# Nanobody variants against a Fido domain-containing protein

The target is a Fido domain-containing protein from Rhodobacterales.

Target sequence: MTAEENGYAWPNADAILDETSAFMDTMGHRMVLNDRDAFEAGLERARSAAEYQPEAKLAYLAALMYDGIATPHALMDGNKRAGAIAALTLITLNGSFLDVSETDLEAKLRARVAGKLSVSDLAEYFEANTYPDIQ

Starting nanobody, numbered sequentially: EVQLVESGGGLVQPGGSLTLSCAASGFTFRFFPMAWYRQAPGKKRELVAAISGIGRTKYMDSVKGRFTISRDNAKNSVYLQMNSLRAEDTAVYYCARYSSGNDEPGSWGQGTLVTVSS

In silico complex, binder last:
């Protein structure tokens, strides 16, 4: 009955890539994955953090996941989108949601990639704005 | 900008059934819990049913077993199936994003009127 941090539900890499590709297709763009290993390493960053830091909060893990995917440019285009989808999917799979406007979220995510916001600052932003879902 | 558009309200006899629909746009629907609220004349708006992004549901006691909330993330839509309707279910029904930290959602639809009348 005690669901530890090891009880987190983790996003599937193919599912994230499929959703990112579908989104980009609706925008008239084709997703190109240049480095699968880099993408999966970025995705794994949060899982590794959860193993080493059993007190890590969901919002912190989501920020690490976003940063691990958005920053290394494993995709030719759409890295921020893939990172956002992965991070929000992690939050949703684990029974929470991020309650922010799309405009504010986009600004924070862009600031992180531009180096104007630290990953710790992004984690604090997520933590302040992530809430338990119903039940 | 967030838009929520309810439909499906109408006049129905006690014991009847009705399905409400809500079309959402302007946000990434699947990441947000959704809810139906209702407001009868002279009363405060009350939570009827809510559904999480992963499909978990919550109902007010008086509608349990009669109402079913559901969502279709591919259609950006949430539904309320209302069965065994009673006069006390008469209200304007509102679709809303469920907001954490309180029972007040962050945005509301225009509402759809349900009248249960014998």
């Amino acid at each position: 009955m005690t669901a530890e941090e090891n009880g987190y539900a983790w996003p599937n890499a193919d599912a994230i890539l499929d959703e990112t590709s579908a989104f980009m297709d609706t925008m008239g763009h084709r997703m190109v994955l240049n480095d699968r290993d880099a993408f999966e390493a970025g995705l794994e960053r949060a899982r590794s953090a959860a193993e080493y830091q059993p007190e890590a909060k969901l919002a912190y893990l989501a920020a690490l996941m976003y940063d691990g995917i958005a920053t290394p440019h494993a995709l030719m285009d759409g890295n921020k989108r893939a990172g956002a989808i992965a991070a929000l999917t992690l939050i949703t799979l684990n029974g929470s949601f991020l309650d922010v406007s799309e405009t504010d979220l986009e600004a924070k995510l862009r600031a992180r990639v531009a180096g104007k916001l630290s990953v710790s600052d992004l984690a604090e932003y997520f933590e302040a704005n992530t809430y338990p879902d119903i039940q | 900008e967030v838009q929520l558009v309810e439909s499906g309200g109408g006049l129905v006899q006690p014991g009847g059934s009705l399905t409400l629909s809500c079309a959402a746009s302007g946000f990434t629907f699947r990441f947000f819990p959704m809810a139906w609220y209702r407001q009868a004349p002279g009363k405060k708006r009350e939570l009827v049913a809510a559904i999480s992004g992963i499909g978990r549901t919550k109902y007010m006691d008086s509608v349990k077993g009669r109402f079913t909330i559901s969502r279709d993330n591919a259609k950006n839509s949430v539904y309320l199936q209302m069965n065994s309707l009673r006069a006390e279910d008469t209200a304007v029904y509102y679709c809303a994003r469920y907001s954490s930290g309180n029972d007040e959602p962050g945005s509301w639809g225009q509402g759809t009127l349900v009248t249960v009348s014998s």

All structures and outcomes are computed rather than measured, with each effect drawn from a comparison of predicted interfaces.

## Round 1: P33W

P33 in the binder's CDR1 rests against target F97, D133 and I134. P33W is evaluated for its effect on binding, and the prediction is strongly unfavorable. The variant cannot be placed reliably on the target, possibly because tryptophan is too large for the space proline fills. The starting design remains the incumbent.

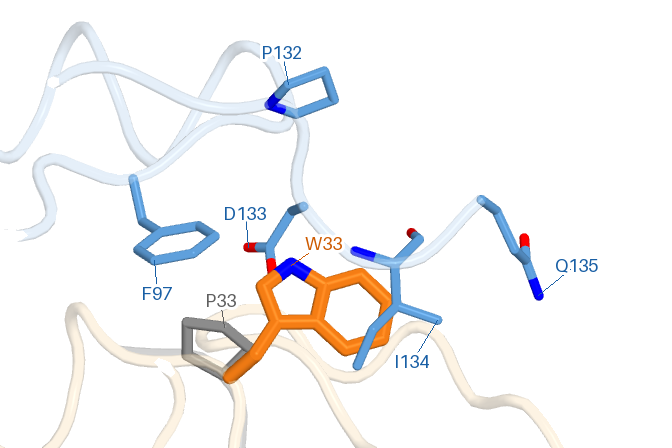
P33W overlaid on the earlier pose near target F97, D133 and I134, with the old side chain gray, the new one orange and target residues blue. Here and below, any dashes link polar atoms that lie close in one sampled model; some don't hold up in repeat predictions, and the text doesn't count them.

## Round 2: T57Y

T57 in CDR2 only grazes target I134. Introducing T57Y leaves predicted affinity about unchanged, and the incumbent stays. Y57 finds no lasting partner, suggesting that this position contributes little. The backbone hydrogen bond from binder G53 to target D133 and the packing of binder Y98 on target I134 disappear without evident net cost.

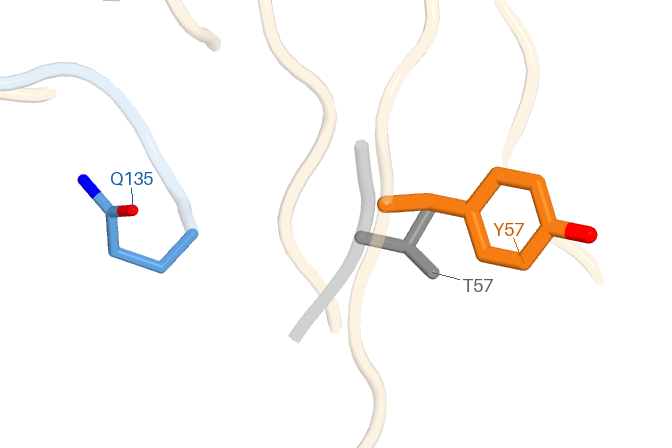
T57Y, shown with target Q135.

## Round 3: G106Y

G106 in CDR3 has no consistent contact with the target. The G106Y variant looks like a better binder in the prediction and becomes the incumbent. Y106 lies against target D99, V100 and S101 and hydrogen-bonds to the D99 backbone, so it probably helps by covering a loop that glycine leaves bare. Binder R97 gains a hydrogen bond to the target V100 backbone. Around target D133 and I134, binder R56 gains packing while P33, A50 and S52 lose some.

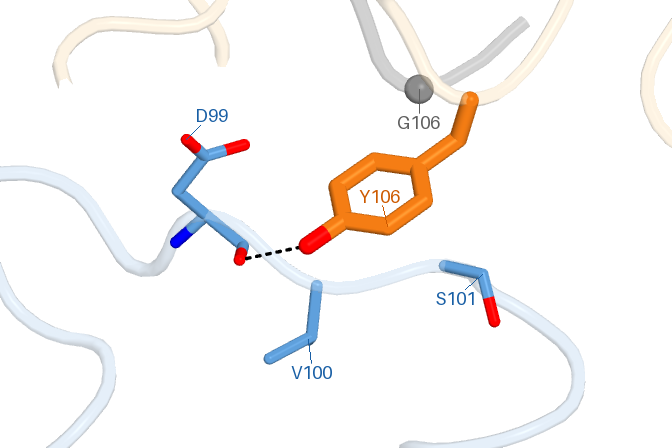
G106Y beside target D99, V100 and S101, with the old binder overlaid on the new pose.

## Round 4: F31Q

F31 in CDR1 sits against the helical target residues I85, L88 and T89. The computed call on F31Q is strongly unfavorable for binding, and F31 is kept. No dependable bound arrangement emerges. A polar amide is likely a poor substitute for a phenyl ring on this largely nonpolar surface.

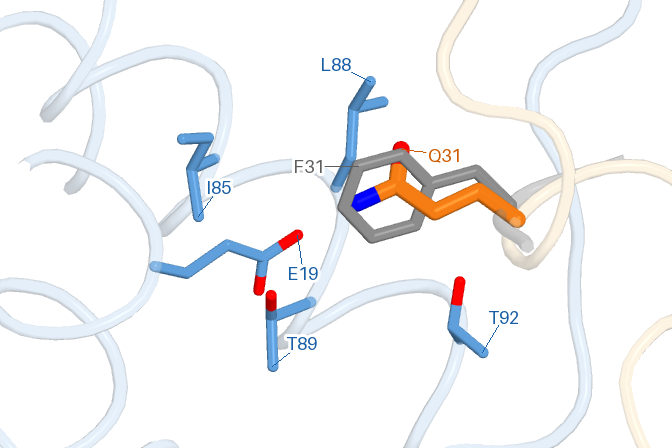
F31Q overlaid on the earlier pose, with target I85, L88 and T89.

## Round 5: R30S

R30 in CDR1 forms a salt bridge with target E19 and a hydrogen bond with target T89. Introducing R30S sharply decreases predicted affinity, so the incumbent stands. S30 loses both interactions and merely brushes E19, presumably because serine lacks arginine's reach and positive charge.

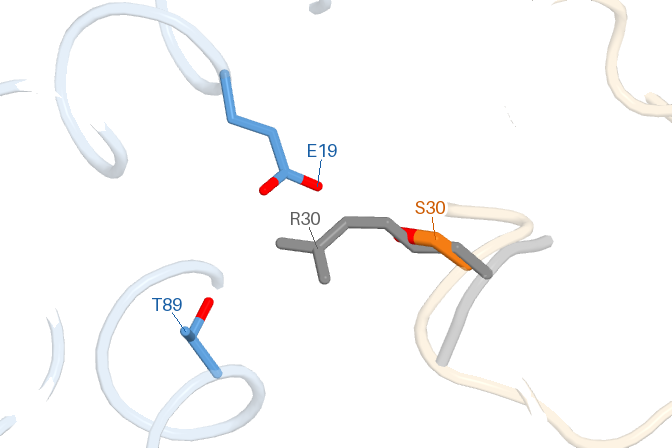
R30S, shown with target E19 and T89.

## Round 6: Y106F

Binder Y106 covers target D99, V100 and S101 and hydrogen-bonds to the D99 backbone. As modelled, the Y106F variant looks like neither a better nor a worse binder than the incumbent, and tyrosine stays. F106 keeps the packing without the hydrogen bond, which suggests that the ring matters more than the hydroxyl.

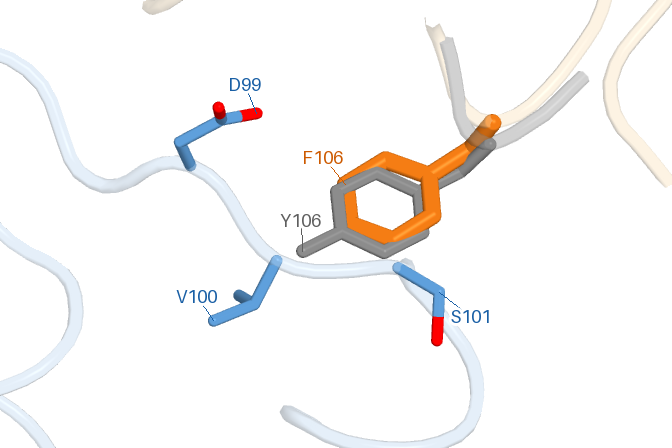
Y106F beside target D99, V100 and S101.

## Round 7: R30Y

R30Y replaces the binder arginine that links target E19 and T89. Its predicted effect on binding is unfavorable, and R30 is retained. Y30 makes no stable contact with the target. Together with R30S, this implies that the site needs a long, positively charged side chain, for which bulk is no substitute.

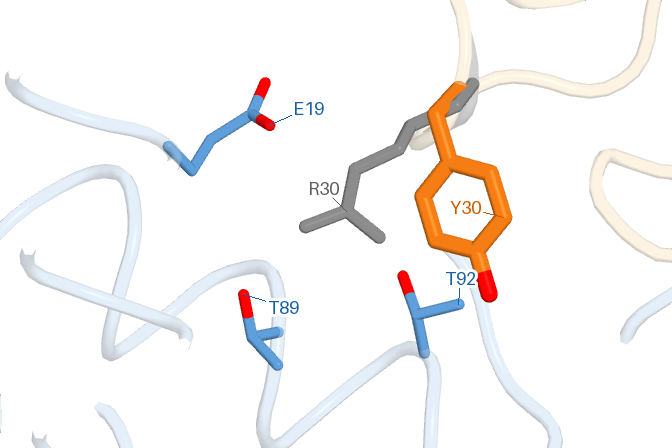
R30Y, shown with target E19, T89 and T92.

## Round 8: R97K

R97 in CDR3 hydrogen-bonds to the backbone of target V100. Introducing R97K decreases computed affinity, and the mutation is dropped. K97 keeps the charge but holds no contact, so the reach and hydrogen-bonding geometry of the guanidinium group probably matter. Packing also shifts: binder F31 loses target T89 and binder Y106 loses target S101, while binder R30 and A50 settle against target E19 and I134, respectively.

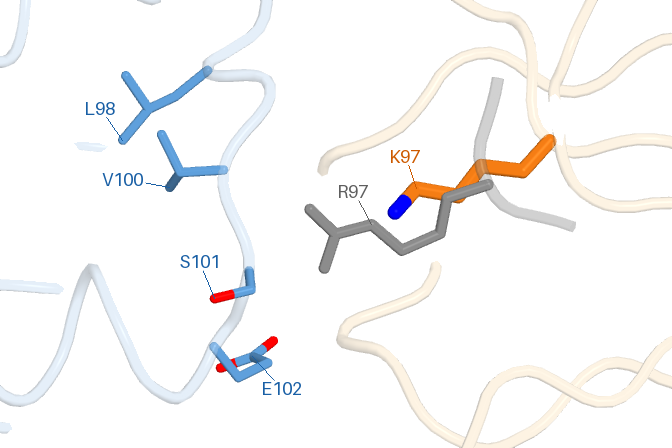
R97K, shown with target L98, V100, S101 and E102.

## Round 9: F31N, G53N and Y98W

Binder F31 contacts target I85, L88 and T89, G53 in CDR2 skims target D133, and Y98 in CDR3 leans on target F97 and I134. The variant with F31N, G53N and Y98W looks like a far worse binder in the prediction, and the incumbent holds. Its placement is uncertain. Loss of the F31 ring is a plausible cause, given F31Q, but the mutations cannot be judged separately.

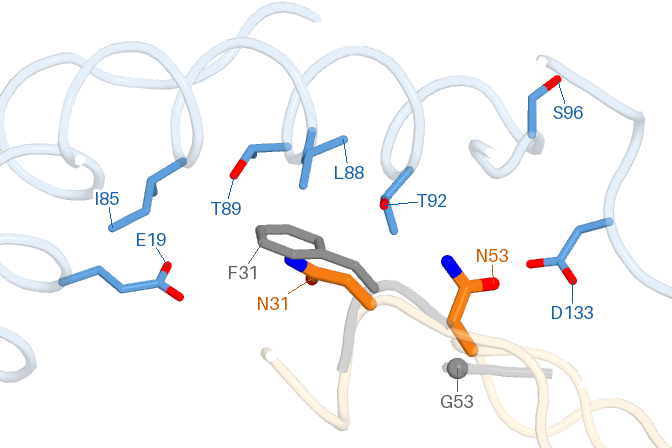
F31N and G53N overlaid on the earlier pose, with target I85, L88, T89, T92 and D133.

## Round 10: Y106P

Y106P removes the binder ring that lies along target D99, V100 and S101. The computed call on binding is unfavorable, and Y106 stays. P106 does not engage the loop, binder F31 loses target T89, and binder R56 loses target I134 and Q135. Like glycine, proline presumably offers too little surface here, and it may also distort CDR3.

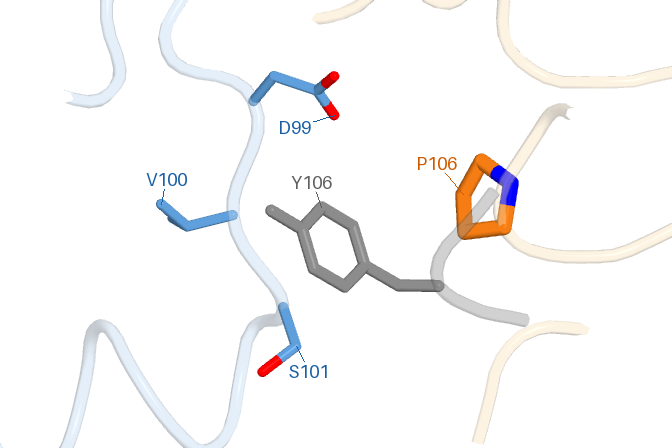
Y106P, shown with target D99, V100 and S101.

## Round 11: P33F

In the incumbent, binder P33 rests on target F97. Introducing P33F greatly decreases predicted affinity, so proline is kept. The model settles on no trustworthy complex. As with tryptophan, a large ring may crowd the site, or CDR1 may depend on proline's rigidity.

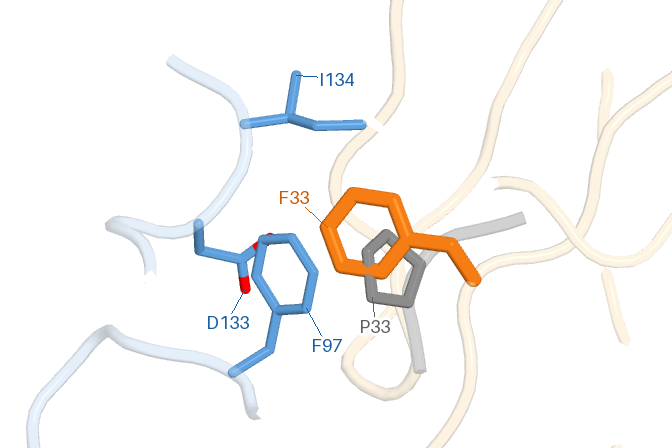
P33F, shown with target F97, D133 and I134.

## Round 12: G53V

Binder G53 makes only glancing contact with target D133. The G53V variant is predicted to be a far better binder and becomes the incumbent. V53 fits against target T92 and D133 and forms a backbone hydrogen bond to D133. Binder F31 now reaches T92 as well, while binder R56 loses target I134. The small branched side chain likely fills a gap between the target's helix and loop.

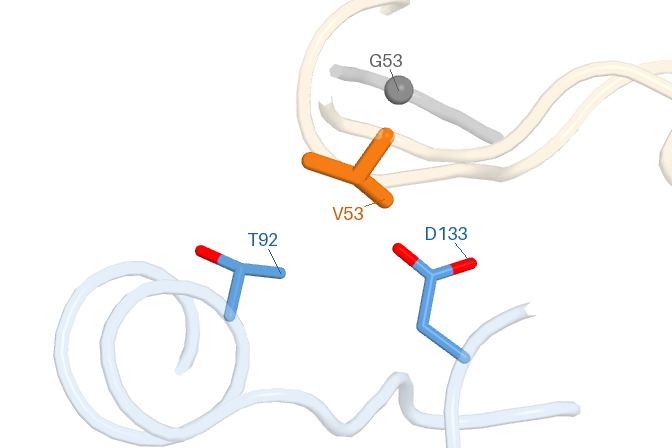
G53V beside target T92 and D133.

## Round 13: Y98R

Binder Y98 lies against target F97 and I134. Y98R is evaluated for binding, and the prediction is unfavorable, leaving the incumbent in place. R98 scarcely reaches either residue, probably because a flexible, charged chain suits this nonpolar patch poorly. CDR1 contacts also rearrange: binder T28 gains hydrogen bonds to target E102 and binder F32 meets target F97, but binder F27 leaves E102 and binder F31 leaves target I85 and T89.

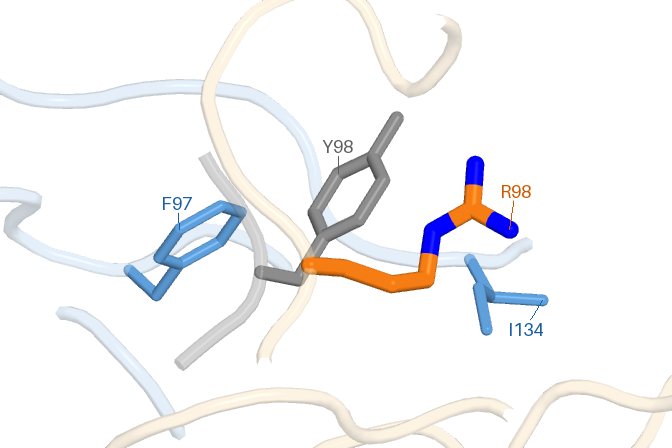
Y98R, shown with target F97 and I134.

## Round 14: T28I, F32Y and S100P

In CDR1, T28 lightly touches target E19 and R81, and F32 grazes target L98 and E102. S100 in CDR3 contacts target F97 and Y131 and makes a backbone hydrogen bond to target D99. Introducing T28I, F32Y and S100P together increases predicted affinity, and this variant becomes the incumbent.

I28 now meets target I85, Y32 hydrogen-bonds to E102, and P100 keeps the F97 and Y131 packing without the bond to D99. Added nonpolar contact, a hydroxyl paired with a carboxylate and a stiffer CDR3 could each contribute, but none is tested alone.

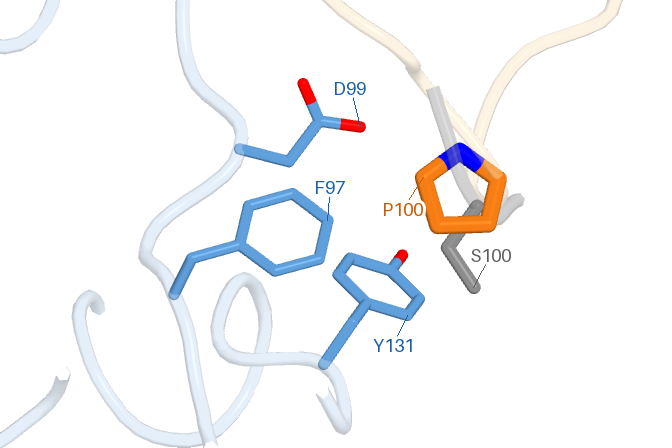
S100P, shown with target F97, D99 and Y131.

## Round 15: Y106W

Binder Y106 still spans target D99, V100 and S101, with its hydrogen bond to the D99 backbone. The Y106W variant looks about equal to the incumbent in computed binding and is not adopted. W106 covers the same residues and hydrogen-bonds to D99. This loop appears to accept any of the aromatic rings tried.

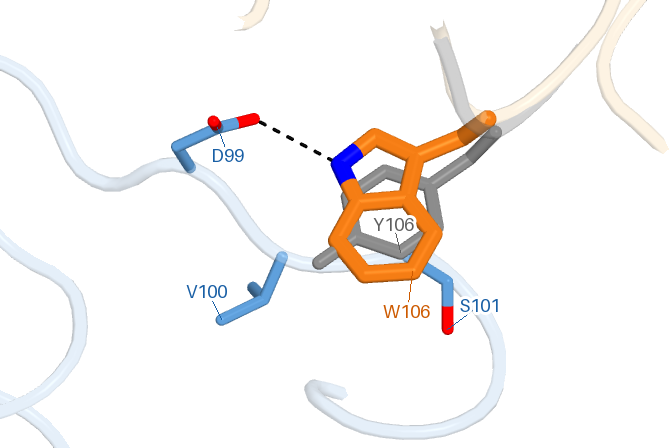
Y106W beside target D99, V100 and S101.

## Round 16: F31I, P33T and Y98W

Binder F31 contacts target I85, L88, T89 and T92, while binder P33 and Y98 touch target F97 and I134, respectively. F31I, P33T and Y98W are evaluated together, and the predicted effect on binding is strongly unfavorable. The incumbent stays. With no reliable complex, contacts cannot explain the loss, although each position has already appeared sensitive to a single mutation.

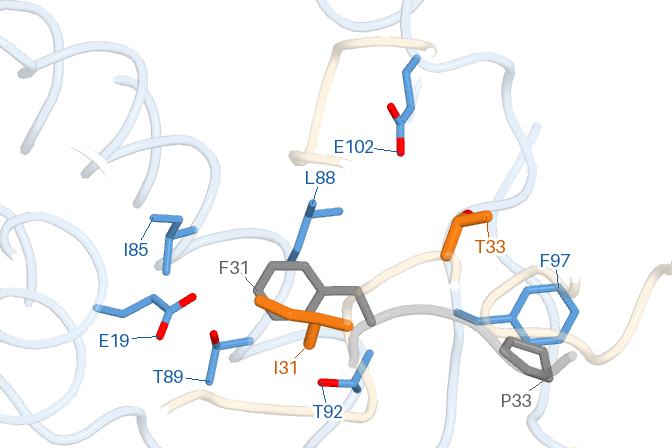
F31I and P33T, shown with target I85, L88, T89, T92 and F97.

## Round 17: I28Y, V53P and Y98L

Binder I28 touches target I85, binder V53 sits against target T92 and D133, and binder Y98 meets target I134. Introducing I28Y, V53P and Y98L sharply decreases predicted affinity, and none is carried forward. The bound arrangement is again uncertain. Proline lacks an amide hydrogen and could disrupt the backbone bond to D133, but either accompanying mutation might be responsible instead.

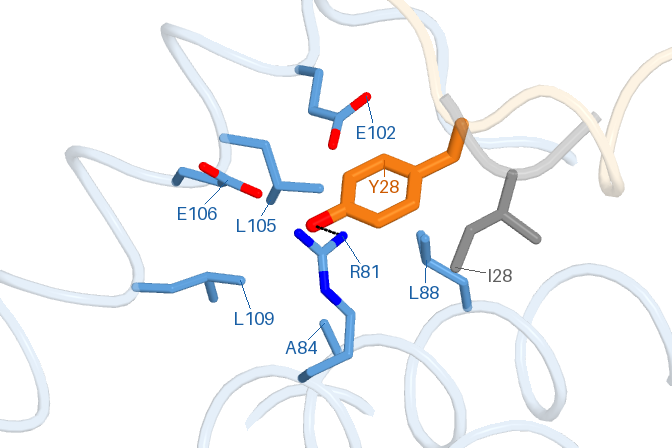
I28Y, shown with target R81, A84, L88, E102 and L105.

## Final design and target preferences

The best design carries T28I, F32Y, G53V, S100P and G106Y. Its interface is modelled with confidence, and it is predicted to bind far better than the starting nanobody.

Final sequence: EVQLVESGGGLVQPGGSLTLSCAASGFIFRFYPMAWYRQAPGKKRELVAAISVIGRTKYMDSVKGRFTISRDNAKNSVYLQMNSLRAEDTAVYYCARYSPGNDEPYSWGQGTLVTVSS

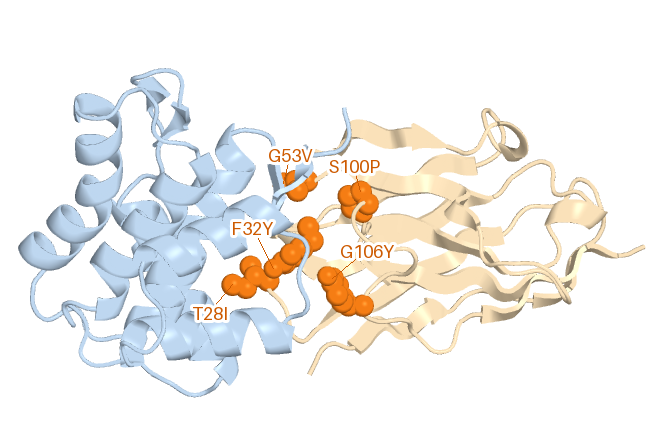
The final complex, with the target pale blue, the binder pale orange and side chains that differ from the start as orange spheres.

The predictions favor nonpolar packing supported by well-placed polar bonds. On the binder, this means phenylalanine at 31 against the target helix from I85 to T92, valine at 53 between target T92 and D133, tyrosine at 98 on target I134, and an aromatic ring at 106 over target D99 to S101. Arginine is preferred at 30, for target E19 and T89, and at 97, which bonds to the target V100 backbone and, in the final design, forms a salt bridge with target E102. Compact proline suits position 33, against target F97. Binder I28, Y32 and P100 are supported only as a set.

The predictions disfavor large rings at 33, a polar amide at 31, uncharged replacements at 30, lysine at 97, arginine at 98, glycine at 53, and glycine or proline at 106.